Fitting a minibinder to tryptophan-rich sensory protein

The starting design is a 66-residue minibinder that lays its second helix across a helical, largely hydrophobic face of tryptophan-rich sensory protein. All structures here are modelled, and every effect on binding is a computed estimate that no experiment has tested.

Target sequence: MGAARRIQKRLGRRGSILAGIGTMELVYGLQVVIDPRYGVVRGVGVLTHLRPMPWWGVLWMLCGAAALVLAFEPKPKWDRWGFAAAWVPMEIWSLANLVAWLSGDFHQAWTSAVTWGVWAYIVTAINRWPEYYVRGNEYGA

Starting binder: SGNEQLDAFSAAIDEYYGPRIAAADAEAAKGSEKGSEKLAVNLFLYLLFKHFVRQVRYMFLDDDDN

Folding the sequences together gives this model.
């Protein structure tokens, strides 16, 4: 496990989170491209009126790859773009599921809308939190 | 400034999608399946772009709180 520890030290806390999210997005996007099963993409049916579903899977993979690469960015302001990239597909999925629920297309879509929406919010919140919050309570005491 | 550019973009989004959503809603109210699809697509895009503006402002424009 020495390699994993060296990678974790290279990444830092923000980078570790971003790398995890980027990896998840790569895997999820690959699944959407290869086999967009009805159950996985049912709540995002509105997207197919714009582009075929594999196109959205590629978007997930590109955003995930960008997030993963930028997880290793040493300059703090530049890792904001990694979190922005990670945010994009989550927000798209959240809003597409919300529209499916509101339109009556998929009754249970609200659960996916909330799930992806909460994760999108968390990603943007982490990106925006000052270093003092990440470092602990020096400003919050 | 970045905030002025985002406000202009947000206003443009309201101007572009407002009439289209209203028209699609009227078609959907008459039972049109195509109207319902247009409503869903335009509403999705409207919400995406409006939320994009909010998140870009939140994520990148932080001069006031350092």
């Amino acid at each position: 496990m020495g390699a994993a520890r060296r990678i974790q030290k290279r990444l830092g806390r923000r980078g570790s989170i971003l790398a995890g999210i980027g990896t998840m997005e790569l895997v999820y996007g690959l699944q959407v491209v290869i086999d967009p099963r009805y159950g996985v993409v049912r709540g995002v049916g509105v997207l197919t009126h714009l582009r075929p579903m594999p196109w959205w899977g590629v978007l997930w993979m590109l955003c995930g790859a960008a997030a993963l690469v930028l997880a290793f960015e040493p300059k703090p302001k530049w890792d904001r773009w990694g979190f922005a990239a990670a945010w994009v597909p989550m927000e798209i999925w959240s809003l597409a599921n919300l529209v499916a629920w509101l339109s009556g297309d998929f009754h249970q879509a609200w659960t996916s809308a909330v799930t992806w929406g909460v994760w999108a919010y968390i990603v943007t919140a982490i990106n925006r939190w000052p270093e003092y919050y990440v470092r602990g309570n020096e400003y919050g005491a | 400034s970045g905030n002025e550019q985002l406000d202009a973009f947000s206003a443009a989004i309201d101007e572009y999608y407002g009439p289209r959503i209203a028209a699609a809603d009227a078609e959907a109210a008459k039972g049109s399946e195509k109207g319902s699809e247009k409503l869903a697509v335009n509403l999705f895009l409207y919400l995406l772009f409006k939320h994009f503006v909010r998140q870009v402002r939140y994520m990148f424009l932080d001069d006031d709180d350092n």

At one end of the interface, binder residues E37, V41 and L45 cover the area around target H49 and L50. Binder F44 sits among target V46, L47, L50, I92, L95 and A96, while the binder's own L47 and L48 lean on target L95. Farther along, binder H51 hydrogen-bonds to target E91, and binder Q55 to target T124. Binder Y58, M59 and F60 finish the row, against target residues from R80 to A84 and from T124 to R128. Each mutant is built on, and compared with, the best design so far, which we'll call the current lead.

What is the impact of L47→F on binding strength? It is predicted to decrease. The binder's leucine rests against target L95, and with phenylalanine in its place the binder has no reliable modelled position. Both side chains are hydrophobic, so the trouble may lie in the ring's larger, flatter shape.

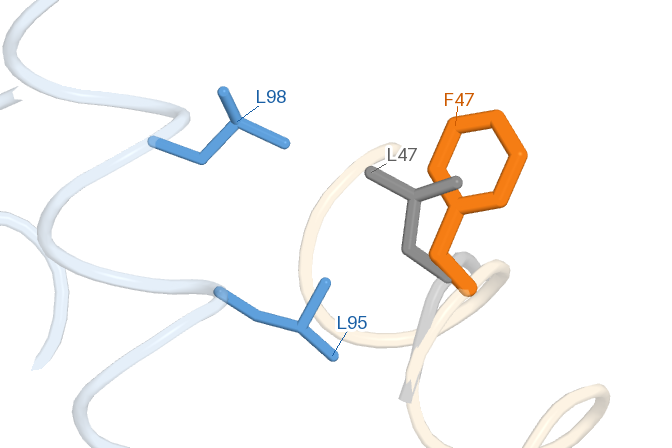
L47→F beside target L95 and L98, with the old side chain in gray, the new one in orange and target residues in blue. These views use one predicted model apiece and draw its polar contacts as dashes; the text counts only contacts that most of the models share.

Is F44→R expected to increase affinity? No, a large decrease is expected. Binder F44 nestles in the nonpolar patch that includes target V46, L50, I92 and L95, whereas the arginine mutant cannot be placed with confidence. Burying a charge there would probably strip it of water without supplying an opposite charge in return.

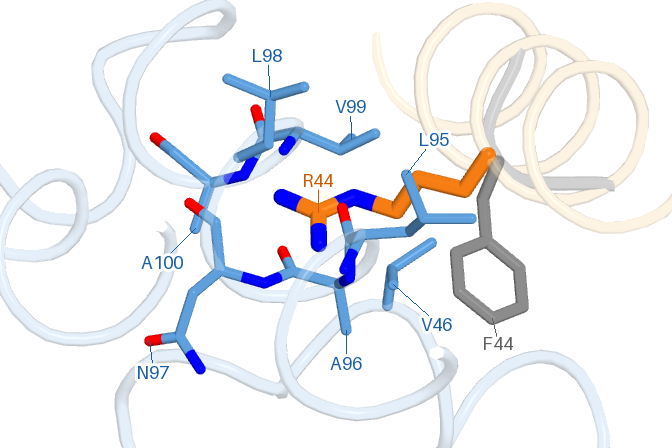
F44→R laid onto the earlier design's pose, near target V46, L95, A96 and V99.

Would L47→K keep, gain or lose binding? It is predicted to lose a great deal. The change puts a charged side chain where binder leucine met target L95, and how the mutant docks is uncertain. Lysine fares worse than phenylalanine, suggesting that this position tolerates charge even less than bulk.

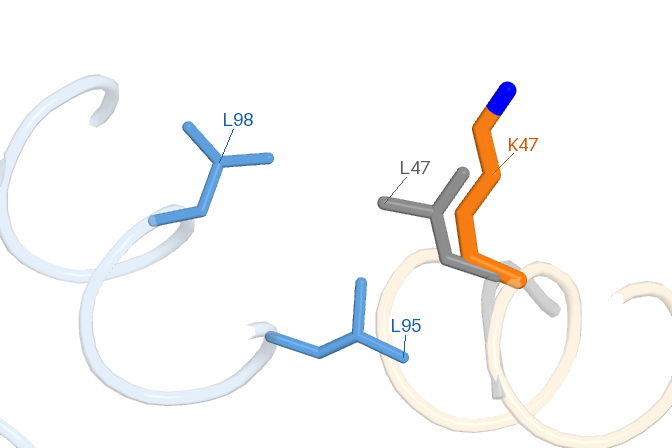
L47→K next to target L95 and L98.

What's the verdict on H51→R? Favorable: predicted binding improves. The histidine touches target E91 and hydrogen-bonds to it, while arginine stays in contact and forms a salt bridge. Histidine is usually uncharged at neutral pH, so a dependable positive charge probably makes a better partner for the glutamate. This mutant becomes the current lead.

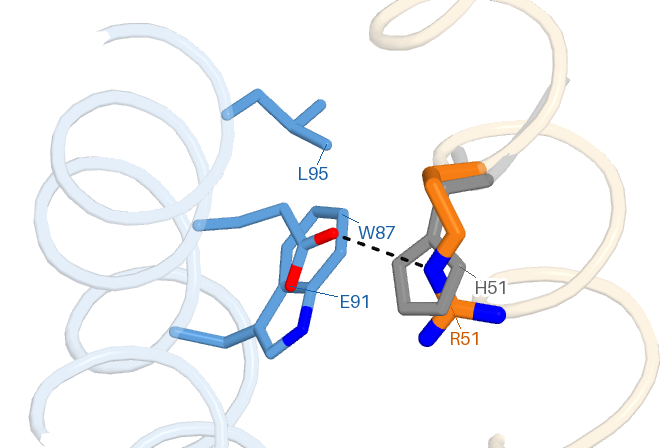
H51→R with target W87, E91 and L95.

Any binding penalty from Y58→V? None; it's a predicted bonus. The tyrosine lies against target T124 and R128, with a backbone hydrogen bond to the latter. Valine only grazes T124, and binder Q55 stops packing against that threonine, though their hydrogen bond survives. These lost contacts don't explain the gain. The current lead now carries H51→R + Y58→V.

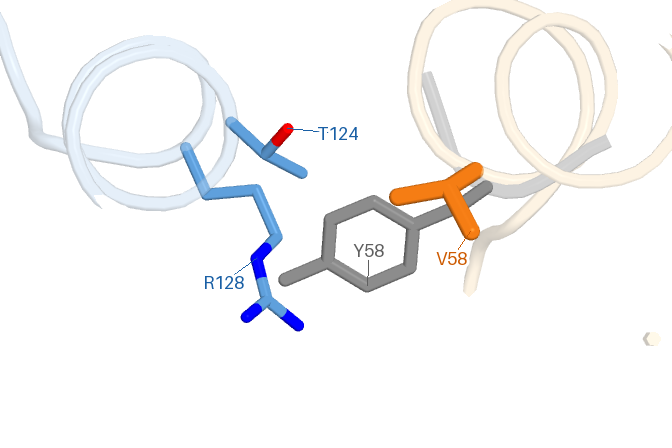
Y58→V beside target T124 and R128.

How does Q55→R affect binding strength? Computed binding weakens. The glutamine rests on target W87 and hydrogen-bonds to target T124, while arginine touches both without making that bond. Binder R51 also loses a contact it has with target W87 in the current lead, and binder F60 parts from target R80. A second positive charge, one helical turn from R51, may unsettle this stretch.

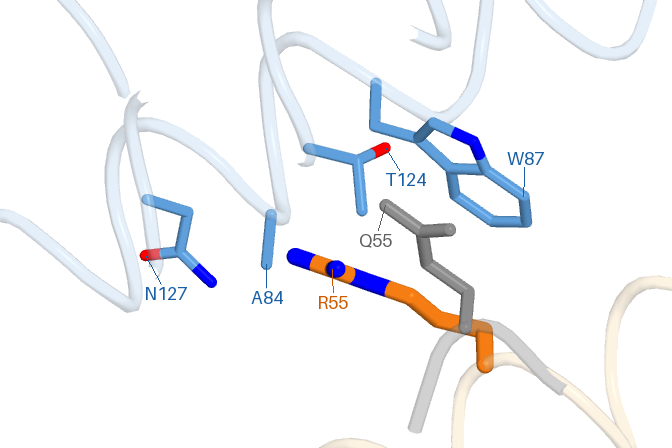
Q55→R among target A84, W87, T124 and N127.

Should V41→I + M59→R raise affinity? No, a steep drop is expected. Binder V41 touches target V46, H49 and L50, but isoleucine keeps only H49. Binder M59 fits against target F83, A84 and N127 and makes a backbone hydrogen bond to target R80, all of which arginine trades for a hydrogen bond to target T124. Elsewhere, binder L43 picks up target V99, and binder L48 loses target I92. Both changed sites shed hydrophobic packing, so either could contribute to the drop.

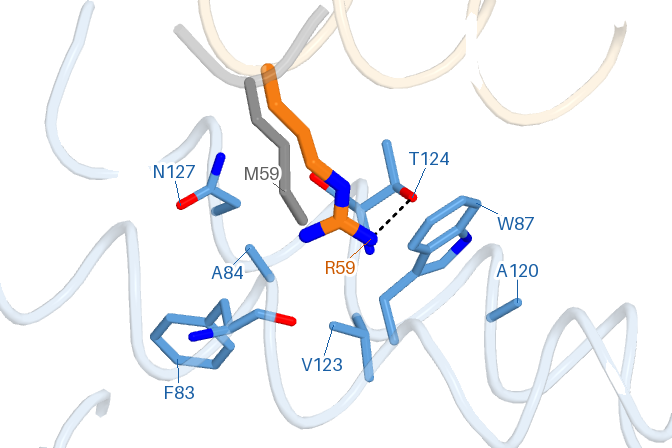
M59→R with target F83, A84, W87, T124 and N127.

Is M59→F likely to keep, gain or lose binding? The prediction is a loss. Phenylalanine preserves the methionine's contacts and adds target W87 and T124, so the contacts alone don't account for the result. Perhaps a flexible methionine follows this surface more comfortably than a rigid ring does.

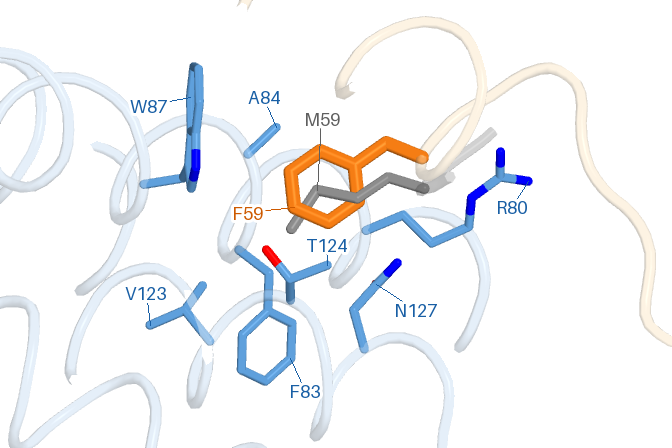
M59→F among target R80, F83, A84, W87, T124 and N127.

What's the verdict on F52→Y? Unfavorable, with weaker predicted binding. Either ring just brushes target W87, leaving no clear explanation in the contacts. One possibility is that tyrosine's added hydroxyl finds no polar partner here.

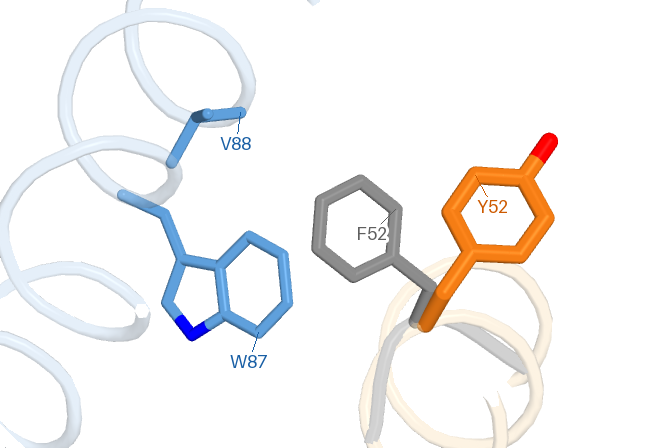
F52→Y near target W87 and V88.

Does L45→I + Q55→K carry a binding penalty? Yes, a penalty is predicted. Isoleucine still meets target L50, and lysine keeps the glutamine's contact with target W87 and hydrogen bond to target T124. The differences appear elsewhere: binder L43 and R51 gain target V99 and L95 respectively, but binder M59 loses target F83 and N127, and binder F60 loses target R80. That looser end of the helix may be the cost, though this mutant cannot tell us which change causes it.

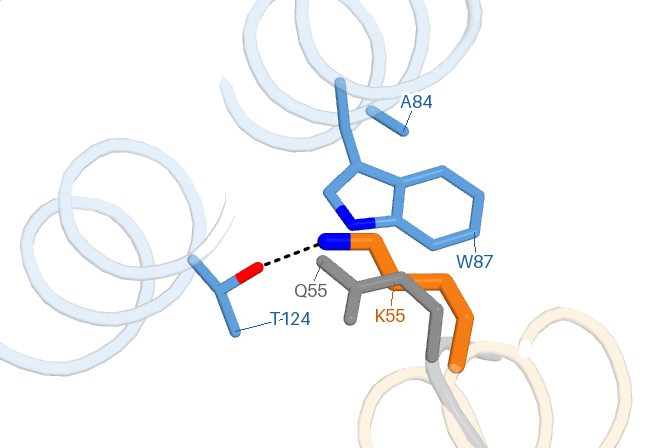
Q55→K with target A84, W87 and T124.

What does F44→E do to binding strength? It falls sharply in the prediction. The phenylalanine's broad nonpolar contact gives way to a complex with no trustworthy pose. Since positive and negative replacements both fare so poorly, the patch around target I92 and L95 appears to need a hydrophobic occupant.

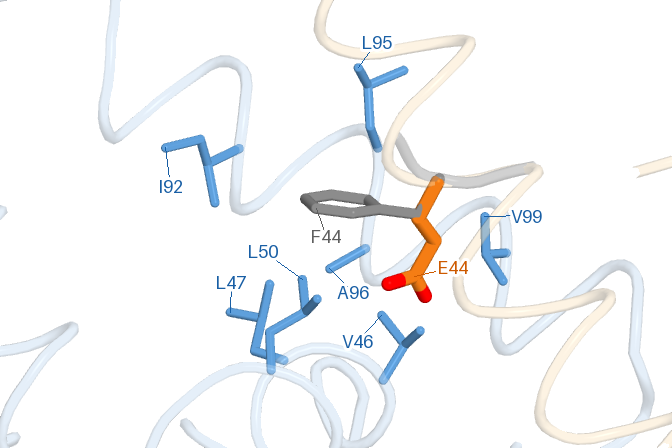
F44→E laid onto the earlier design's pose, among target V46, L47, L50, I92, L95 and A96.

Is Q55→K on its own expected to increase affinity? No, a decrease is expected. Lysine retains the contact with target W87 and the hydrogen bond to target T124, adding packing against that threonine, and binder R51 reaches target L95. Nothing there looks harmful. Yet arginine also sets the design back at position 55, which points to the shared positive charge, perhaps repelled by binder R51.

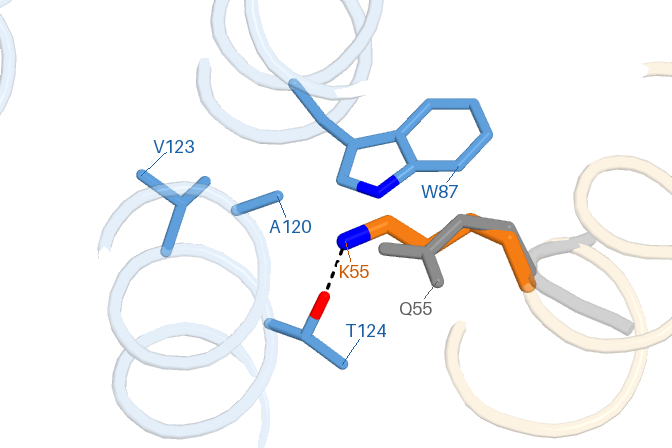
Q55→K beside target W87, A120, V123 and T124.

Would Q55→G keep, gain or lose binding? It is predicted to keep about the same strength. Glycine gives up the hydrogen bond to target T124 and hardly reaches target W87. Around it, binder M59 gains target W87 and T124 while losing F83, and binder R51 exchanges target W87 for L95. The glutamine seems dispensable, possibly because its neighbors compensate. The current lead stays as it is.

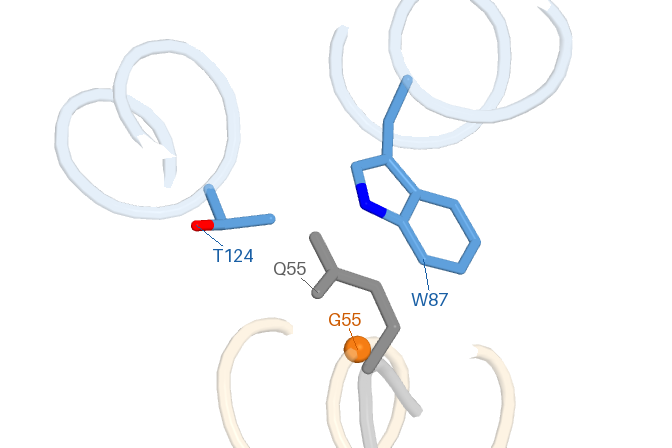
Q55→G with target W87 and T124.

What's the verdict on Q55→Y + F60→Y? Neutral: modelled binding is essentially unchanged. Binder Y55 lies against target A84, W87 and T124, and hydrogen-bonds to target N127 in place of T124. Binder Y60 keeps target R80 and W81 but loses A84. Binder L43 and R51 add contacts with target V99 and L95 respectively, and binder V58 gains a backbone hydrogen bond to target R128, while binder M59 loses target F83 and A84. The gains and losses may cancel, and neither change is carried forward.

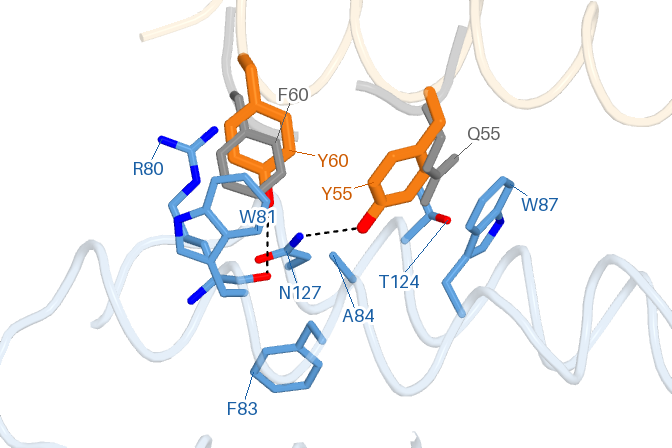
Q55→Y + F60→Y among target R80, W81, A84, W87, T124 and N127.

Any binding penalty from V41→I + R51→H? Yes, there is a computed penalty. Isoleucine again touches target H49 without the valine's contacts to V46 and L50. Histidine still meets target E91, but the salt bridge and the contact with target W87 are gone. This fits the earlier advantage of arginine at position 51, although V41→I may share the blame.

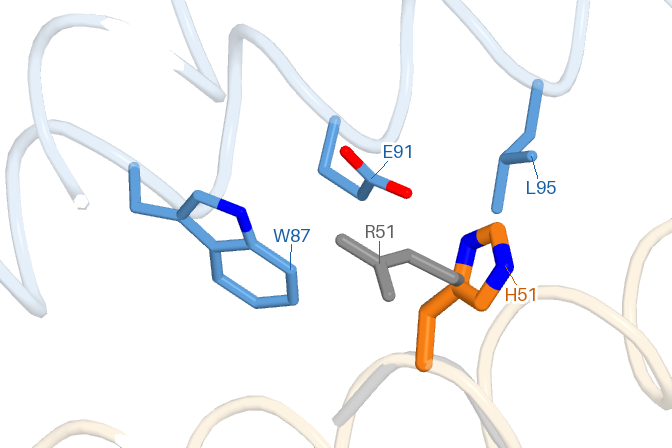
R51→H beside target W87, E91 and L95.

What is the impact of F52→I + Q55→A on binding strength? It is predicted to increase. Isoleucine settles against target W87, which the phenylalanine only skimmed, and alanine stays on that ring while giving up the hydrogen bond to target T124. Binder M59 gains target W87 and T124, and binder R51 gains target L95. Smaller nonpolar side chains may let the helix fit more snugly around the tryptophan, but the credit belongs to the pair, as neither is tested alone. Both changes join the current lead.

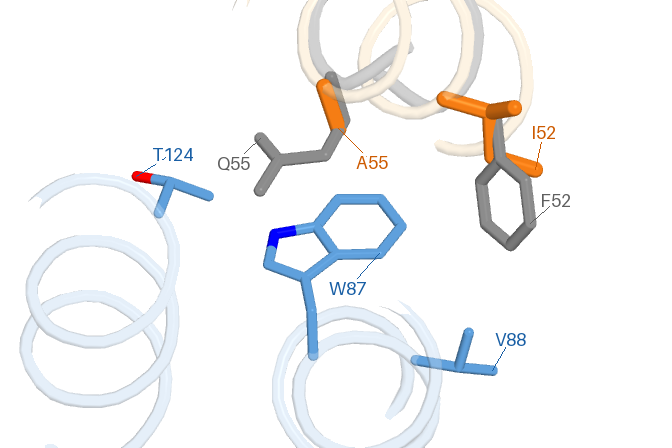
F52→I + Q55→A with target W87, V88 and T124.

The best design overall therefore carries H51→R + F52→I + Q55→A + Y58→V, and its predicted binding is far better than that of the starting design.

Final binder: SGNEQLDAFSAAIDEYYGPRIAAADAEAAKGSEKGSEKLAVNLFLYLLFKRIVRAVRVMFLDDDDN

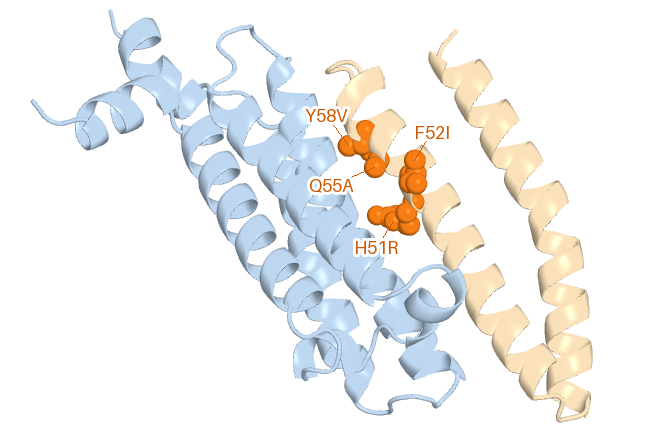
The whole final complex, with the target in pale blue, the binder in pale orange and the side chains that differ from the start as orange spheres.

For this target, the predictions favor a mostly hydrophobic helical face with a well-placed positive charge. Binder F44 anchors it in the patch around target V46, L50, I92 and L95, flanked by binder V41, L45, L47 and L48. Arginine at binder position 51 pairs with target E91. Around target W87, the favored combination is isoleucine at 52, alanine at 55 and a flexible methionine at 59. Valine does better than tyrosine at 58, and binder F60 covers target R80, W81 and A84.

The same predictions argue most strongly against charge at binder position 44 and lysine at 47. They also disfavor positive charge at 55, phenylalanine at 47 or 59, and tyrosine at 52. Isoleucine at 41 and arginine at 59 are suspect too, though each appears only alongside another change. Extra contacts are no guarantee of better predicted binding here, so choose side chains whose shape and charge suit the surface they face.